The target is a YbaB/EbfC family DNA-binding protein from Micromonosporaceae, and the binder is a 112-residue nanobody.

Target sequence: MSDSPEDLLRSFELQAREQAERAQLLSARLERHSATVESGDGAVRVTVDSTGGLAALRFGAAAQRLGYERLAELVLQTSQQAQARLAASMGEVVSDLYGDDSDTARFISQTYTERFPTVEPDEGGERR

Starting nanobody: EVQLVESGGGLVQAGGSLRLSCVASGITIDPVKMAWYRQPPGNERDWVATIGYSRIKYADSVKGRFTVSRDNAKNTLYLQMNSLEPEDTATYYCWDSVFKIWGQGTLVTVSS

In silico complex, binder last:
């Protein structure tokens, strides 16, 4: 096996192309990614886009029984859950494309986790 | 409200096939890591298969016989079970890795 400068340059070029292809796949998937979460009572359904911004908001029949303050609080809570799900699912995409140990995967996962901290939904019907 | 509901279980003879479905409500499952588990009667819950964004993994006991897939348009996870054996008798559960939610399960009984 030769360690000539030409072999080293060829190796760098192959690595660079492979990383560019992965980044393009990641970018394309992330741009289309969204997350949807519905509140436990079905009153609110939120979709957030790839930036974590509100892309859709729907109210179910249960929303009619809520006052404006409670409904606003529920929208905020459900949005935070949707953002947390977005972050976790982005981590899954990154891990599949880059592997769990890559510097790129760690950086992207940390960025999303710091922006959208984990929020777990209330489990229906258990523990009171 | 967030739910996972399994269906498609039933009684089947050894060598037969079944297709299980897990319909998710209140959450989108793409590209979240999802899994199938099973609990044989009187035993602990065993991992069967995991599907992520692009990677799929199977327990050795089902590899080559079971296939997991996902239909994002229907928000549904599938488990195609072929060449079923009596040892595959169990209640099958789907699982969402982000919210760590289990379905209620669907019973599969394989008779000899």

The site combines a strand, around target T36 to E38, with a helical face that includes R29 and runs from Q81 to L97. Both chains are numbered sequentially, with no antibody scheme. Every structure and every effect on binding here is a computed prediction, not a measurement. Each round makes substitutions in the baseline, the best nanobody so far.

Do Y53W and D96S together help or hurt? They hurt badly, in the prediction. In CDR2, Y53 rests against target R29, V93, D96 and L97, while the nanobody's own D96, in CDR3, forms a salt bridge with target R85. The variant has no reliable pose, and either the larger ring or the missing charge could be responsible.

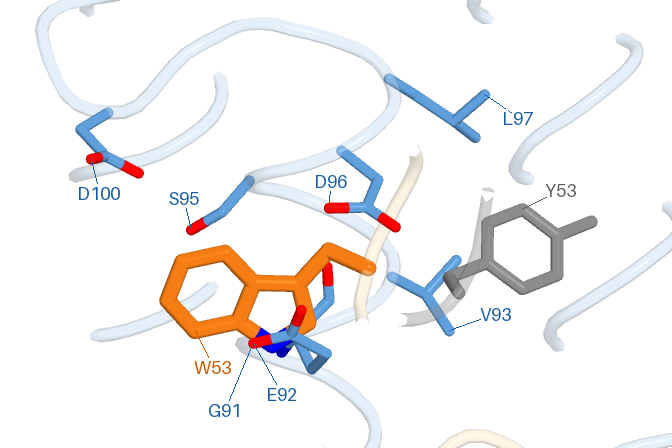
Y53W, overlaid on the earlier pose near target V93, D96 and L97, with the old side chain gray, the new one orange and the target's residues blue. These views use one predicted model apiece and draw its polar contacts as dashes; the description keeps to bonds found in a majority of the models.

True or false: the V32W variant binds about as well as the baseline? False; it is predicted to bind far worse. V32, in CDR1, sits against target R85 and S89. With tryptophan no convincing complex forms, perhaps because the space beside the helix is too tight.

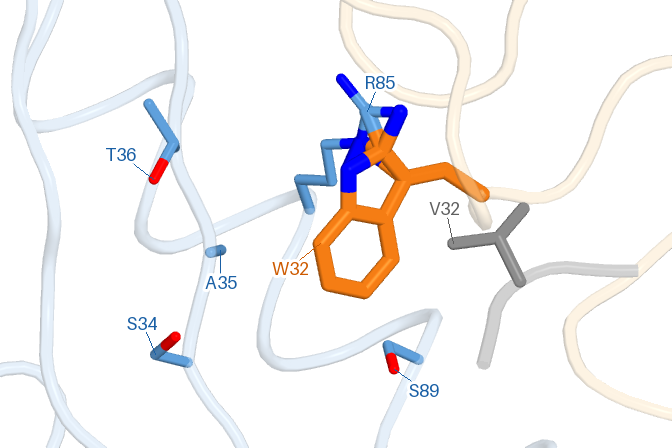
V32W beside target T36, R85 and S89.

What does K100L do to affinity? Predicted affinity drops sharply. K100, in CDR3, only grazes E123 in the target's tail, yet the leucine variant finds no dependable pose. So slight a contact doesn't explain the result.

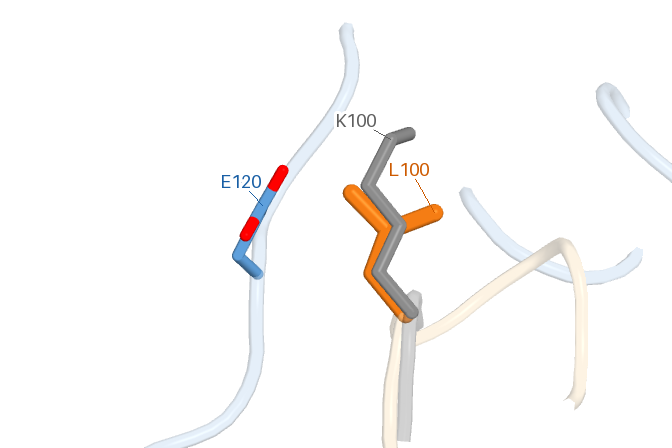
K100L, overlaid on the earlier pose near target E120.

Should we expect F99Y to leave binding intact, or change it? Expect a large change for the worse. F99, in CDR3, lies against target V37 and R85. Tyrosine adds just a hydroxyl, but the modelled pose becomes unreliable, suggesting that this spot dislikes extra length or polarity.

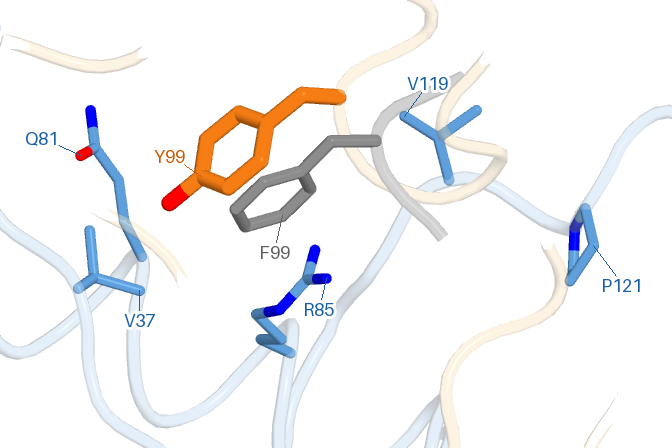
F99Y beside target V37, Q81 and R85.

How does the pair V32I and K100R rate? Very harmful, by the prediction. Both are conservative: a slightly larger residue against target R85 and S89, and another positive one near target E123. Even so, no clear pose emerges. Crowding at nanobody position 32 would fit the tryptophan result, but the two effects can't be separated.

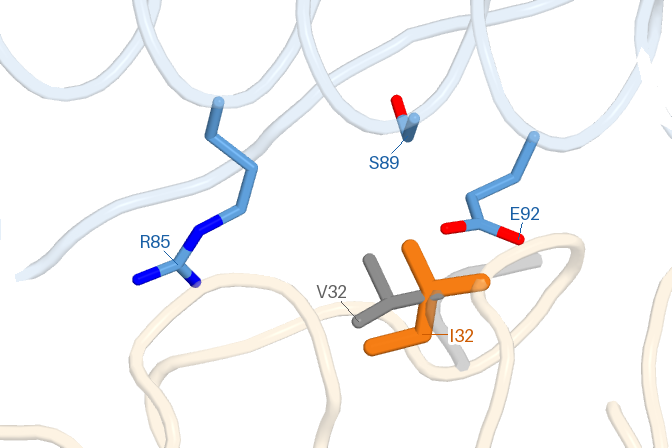
V32I beside target R85, S89 and E92.

Do K33R and S54L help or hurt? They help predicted binding, and the pair enters the baseline. In CDR1, arginine lies against target E92 as lysine did, keeping a positive charge beside an acid. In CDR2, leucine retains serine's backbone hydrogen bond to target D96 and adds side-chain contact with it. Either substitution, or both, could supply the gain.

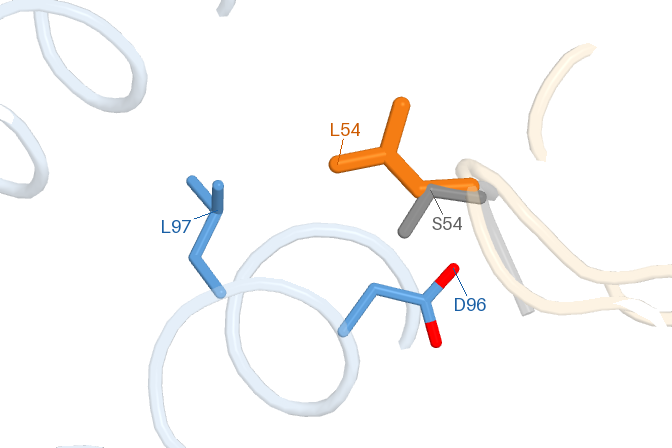
S54L beside target D96 and L97.

Is it true that the Y53N variant roughly matches the baseline? No, its computed binding is far worse. Asparagine hydrogen-bonds to target R29 and D96 and still touches E92, but gives up the ring's packing against R29, V93 and D96. Nearby, nanobody T28, P31 and R55 also lose contacts. Polar bonds seem a poor replacement for a broad, flat surface here.

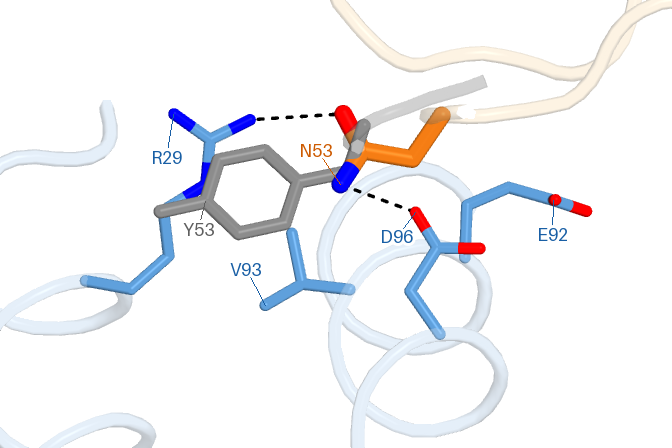
Y53N among target R29, E92, V93 and D96.

How does I27V affect affinity? It has no discernible predicted effect, so the baseline stays. Valine leans on target R85 just as isoleucine does, although nanobody V32 slips away from target S89. This CDR1 position apparently manages with one carbon fewer.

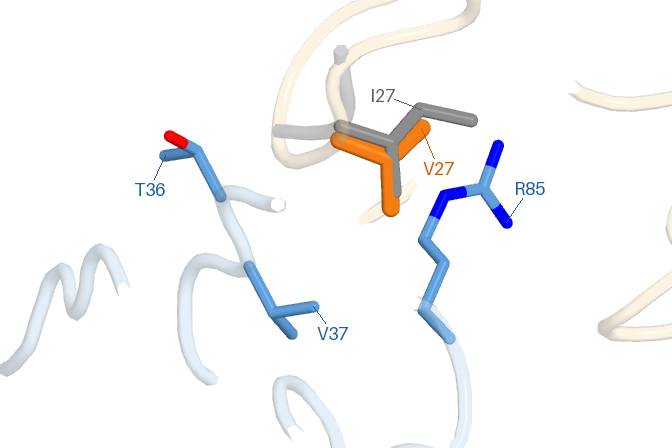
I27V beside target T36, V37 and R85.

Will P31I preserve binding, or change it? The prediction is a steep change for the worse. P31, in CDR1, nestles among target R29, H33, S89 and V93, and isoleucine leaves the complex without a credible pose. A branched side chain may be too bulky for that niche.

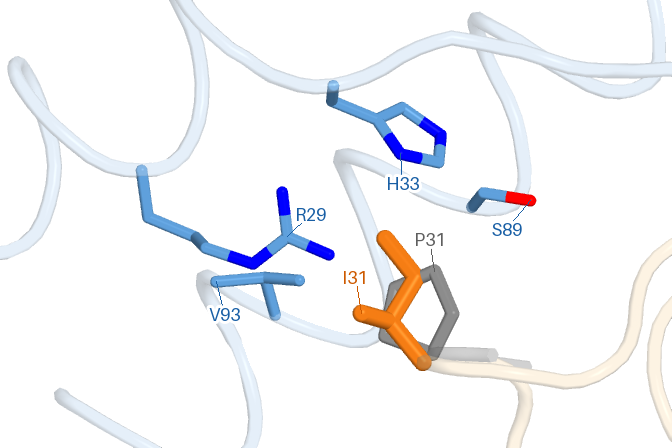
P31I among target R29, H33, S89 and V93.

What is the verdict on G26E? Very harmful, most likely. In the model, G26 of CDR1 forms a backbone-to-backbone hydrogen bond with target E38, and the variant has no settled pose. Glutamate would put acid beside acid, and any side chain might disturb a backbone shape that suits glycine.

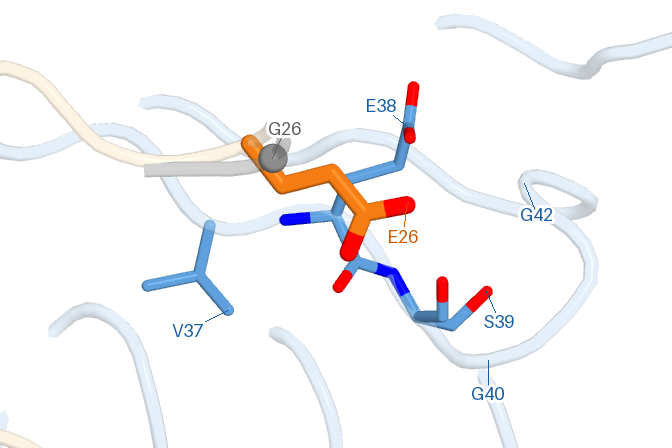
G26E, overlaid on the earlier pose near target V37, E38 and S39.

Does combining D30G with R33F help or hurt? It hurts predicted binding severely. These CDR1 substitutions remove both D30's salt bridge to target R29 and the positive charge beside target E92. No trustworthy pose remains. Lost charge pairing is a plausible cause, though neither substitution can be singled out.

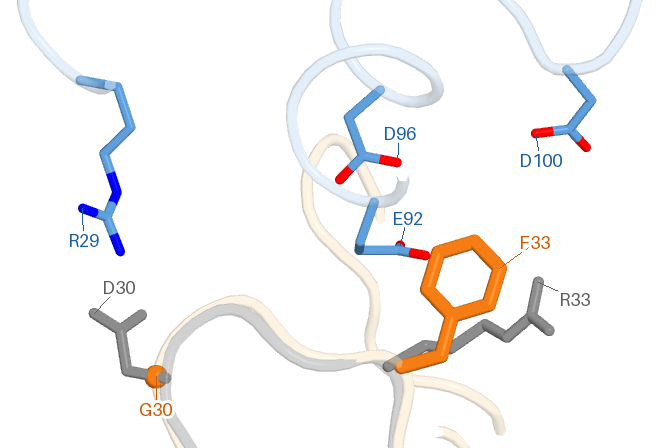
R33F and D30G, overlaid on the earlier pose near target R29, E92 and D96.

True or false: the R55S variant and the baseline bind about equally? True, as predicted, and R55 is kept. This CDR2 arginine forms salt bridges with target D96 and D100 and a hydrogen bond to the backbone of target S95. Serine gives those up but holds target D96 through backbone and side-chain hydrogen bonds. The salt bridges look dispensable, perhaps because water competes for them at the edge of the site.

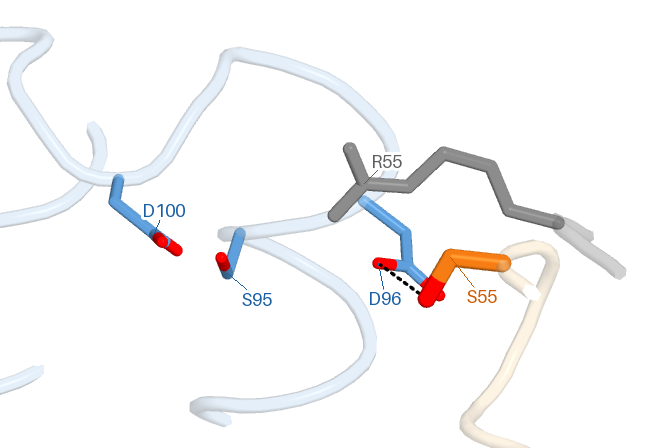
R55S beside target S95, D96 and D100.

What happens to affinity with G26R and D96N? Computed affinity falls steeply. One adds a long side chain where the nanobody's backbone meets target E38, and the other neutralizes the partner of target R85. The pose is again uncertain, and blame can't be assigned. Still, position 26 has now fared badly with either charge, which hints that the glycine itself matters.

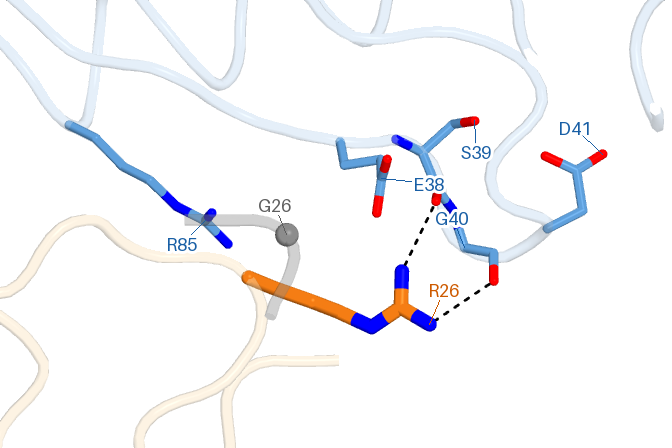
G26R near target E38, S39 and D41.

Should we expect P31G to leave binding as it is? No, expect a change for the better, and it joins the baseline. Glycine only brushes the target residues that proline pressed against. Meanwhile nanobody Y53 gains a hydrogen bond to target R29 and contact with L97, while nanobody V32 and L54 lose their packing against target S89 and D96, respectively. Less bulk may let the loops settle more comfortably, which would also fit the isoleucine result.

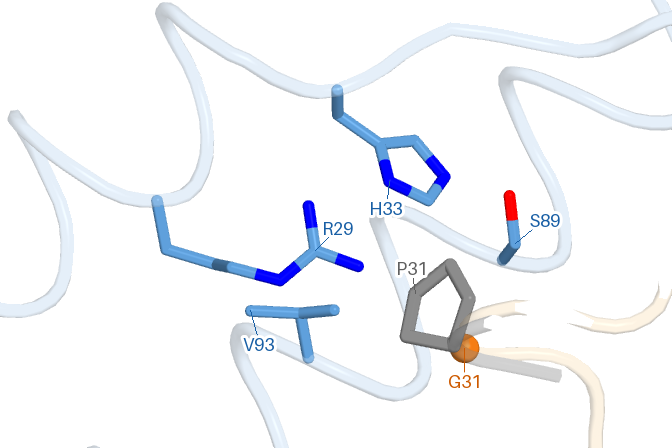
P31G among target R29, H33, S89 and V93.

How does G52E rate? Strongly harmful, according to the prediction. G52, in CDR2, lies just within reach of target E92 and D96. The variant has no well-defined pose, plausibly because it pushes a third acid into a narrow gap beside those two.

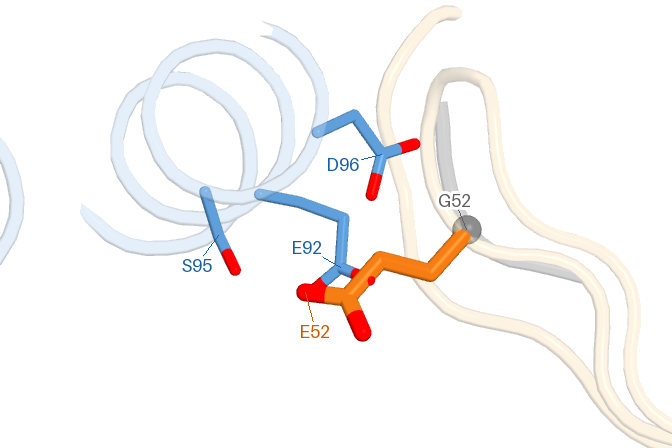
G52E, overlaid on the earlier pose near target E92, S95 and D96.

Does Y53F help or hurt? Neither, in the prediction, so tyrosine stays. Phenylalanine loses the hydrogen bond to target R29 and the contact with E92, but still covers R29, V93, D96 and L97 and keeps the backbone bond to target D96. Set beside the asparagine result, this suggests that the ring matters more than its hydroxyl.

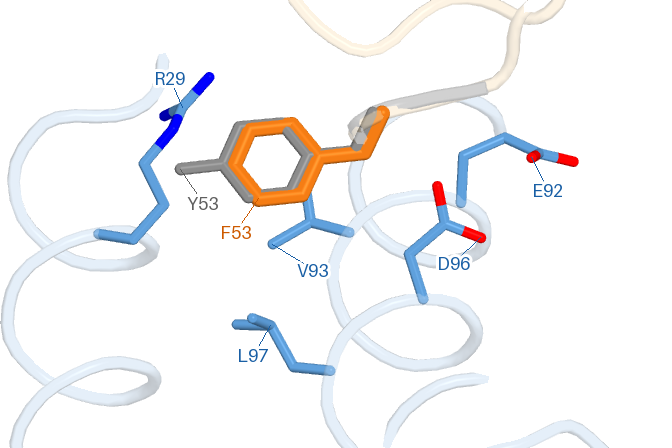
Y53F among target R29, V93, D96 and L97.

Is it true that the F99L variant binds about as well as the baseline? Yes, the predictions are about level, and F99 remains. Phenylalanine contacts target V37, Q81 and R85, whereas leucine only skims R85. Nanobody I27 picks up contact with target V37, possibly compensating, while nanobody V98 loses target A88. A smaller nonpolar residue seems acceptable where the longer, more polar tyrosine is not.

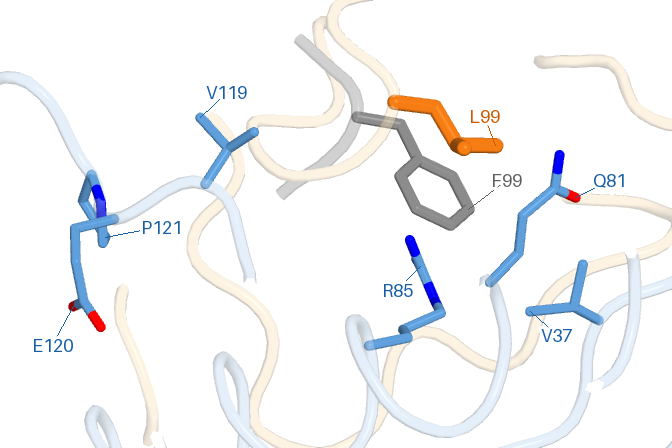
F99L near target V37, Q81 and R85.

The best design overall carries P31G, K33R and S54L. It is predicted to bind far better than the starting nanobody, with moderate confidence in the modelled interface, where R33 now forms a salt bridge with target E92.

Final nanobody: EVQLVESGGGLVQAGGSLRLSCVASGITIDGVRMAWYRQPPGNERDWVATIGYLRIKYADSVKGRFTVSRDNAKNTLYLQMNSLEPEDTATYYCWDSVFKIWGQGTLVTVSS

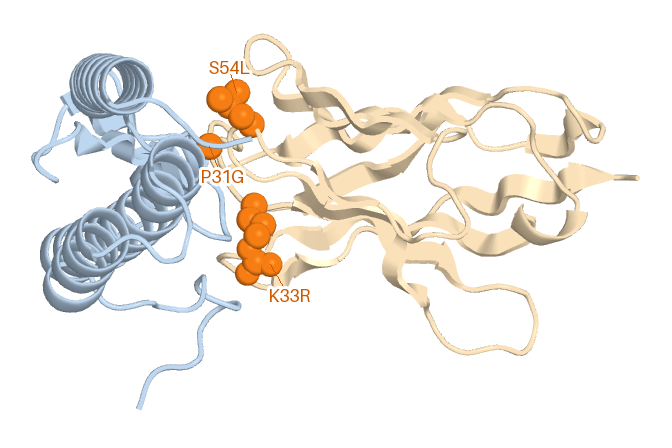
The final complex, with the target pale blue, the nanobody pale orange and the side chains that differ from the start as orange spheres.

So what does this target want? The predictions favor a CDR1 that fits closely, with G26 and T28 hydrogen-bonding to the target's strand at E38 and T36, glycine at 31 and a compact valine at 32. They favor a six-membered aromatic ring at nanobody position 53, tyrosine or phenylalanine, over target R29, V93, D96 and L97, with leucine beside it at 54. Around target R85, nonpolar side chains suit nanobody positions 27 and 99, and both can shrink a little.

The best model also pairs nanobody D30 with target R29, R33 with target E92, and nanobody D96 with target R85. These charges look worth keeping, though they were only ever changed alongside something else, whereas R55 can give way to serine. The predictions argue against bulk at nanobody positions 31 and 32, glutamate in place of G26 or G52, asparagine at 53, tyrosine at 99 and, for reasons the contacts leave open, leucine at 100.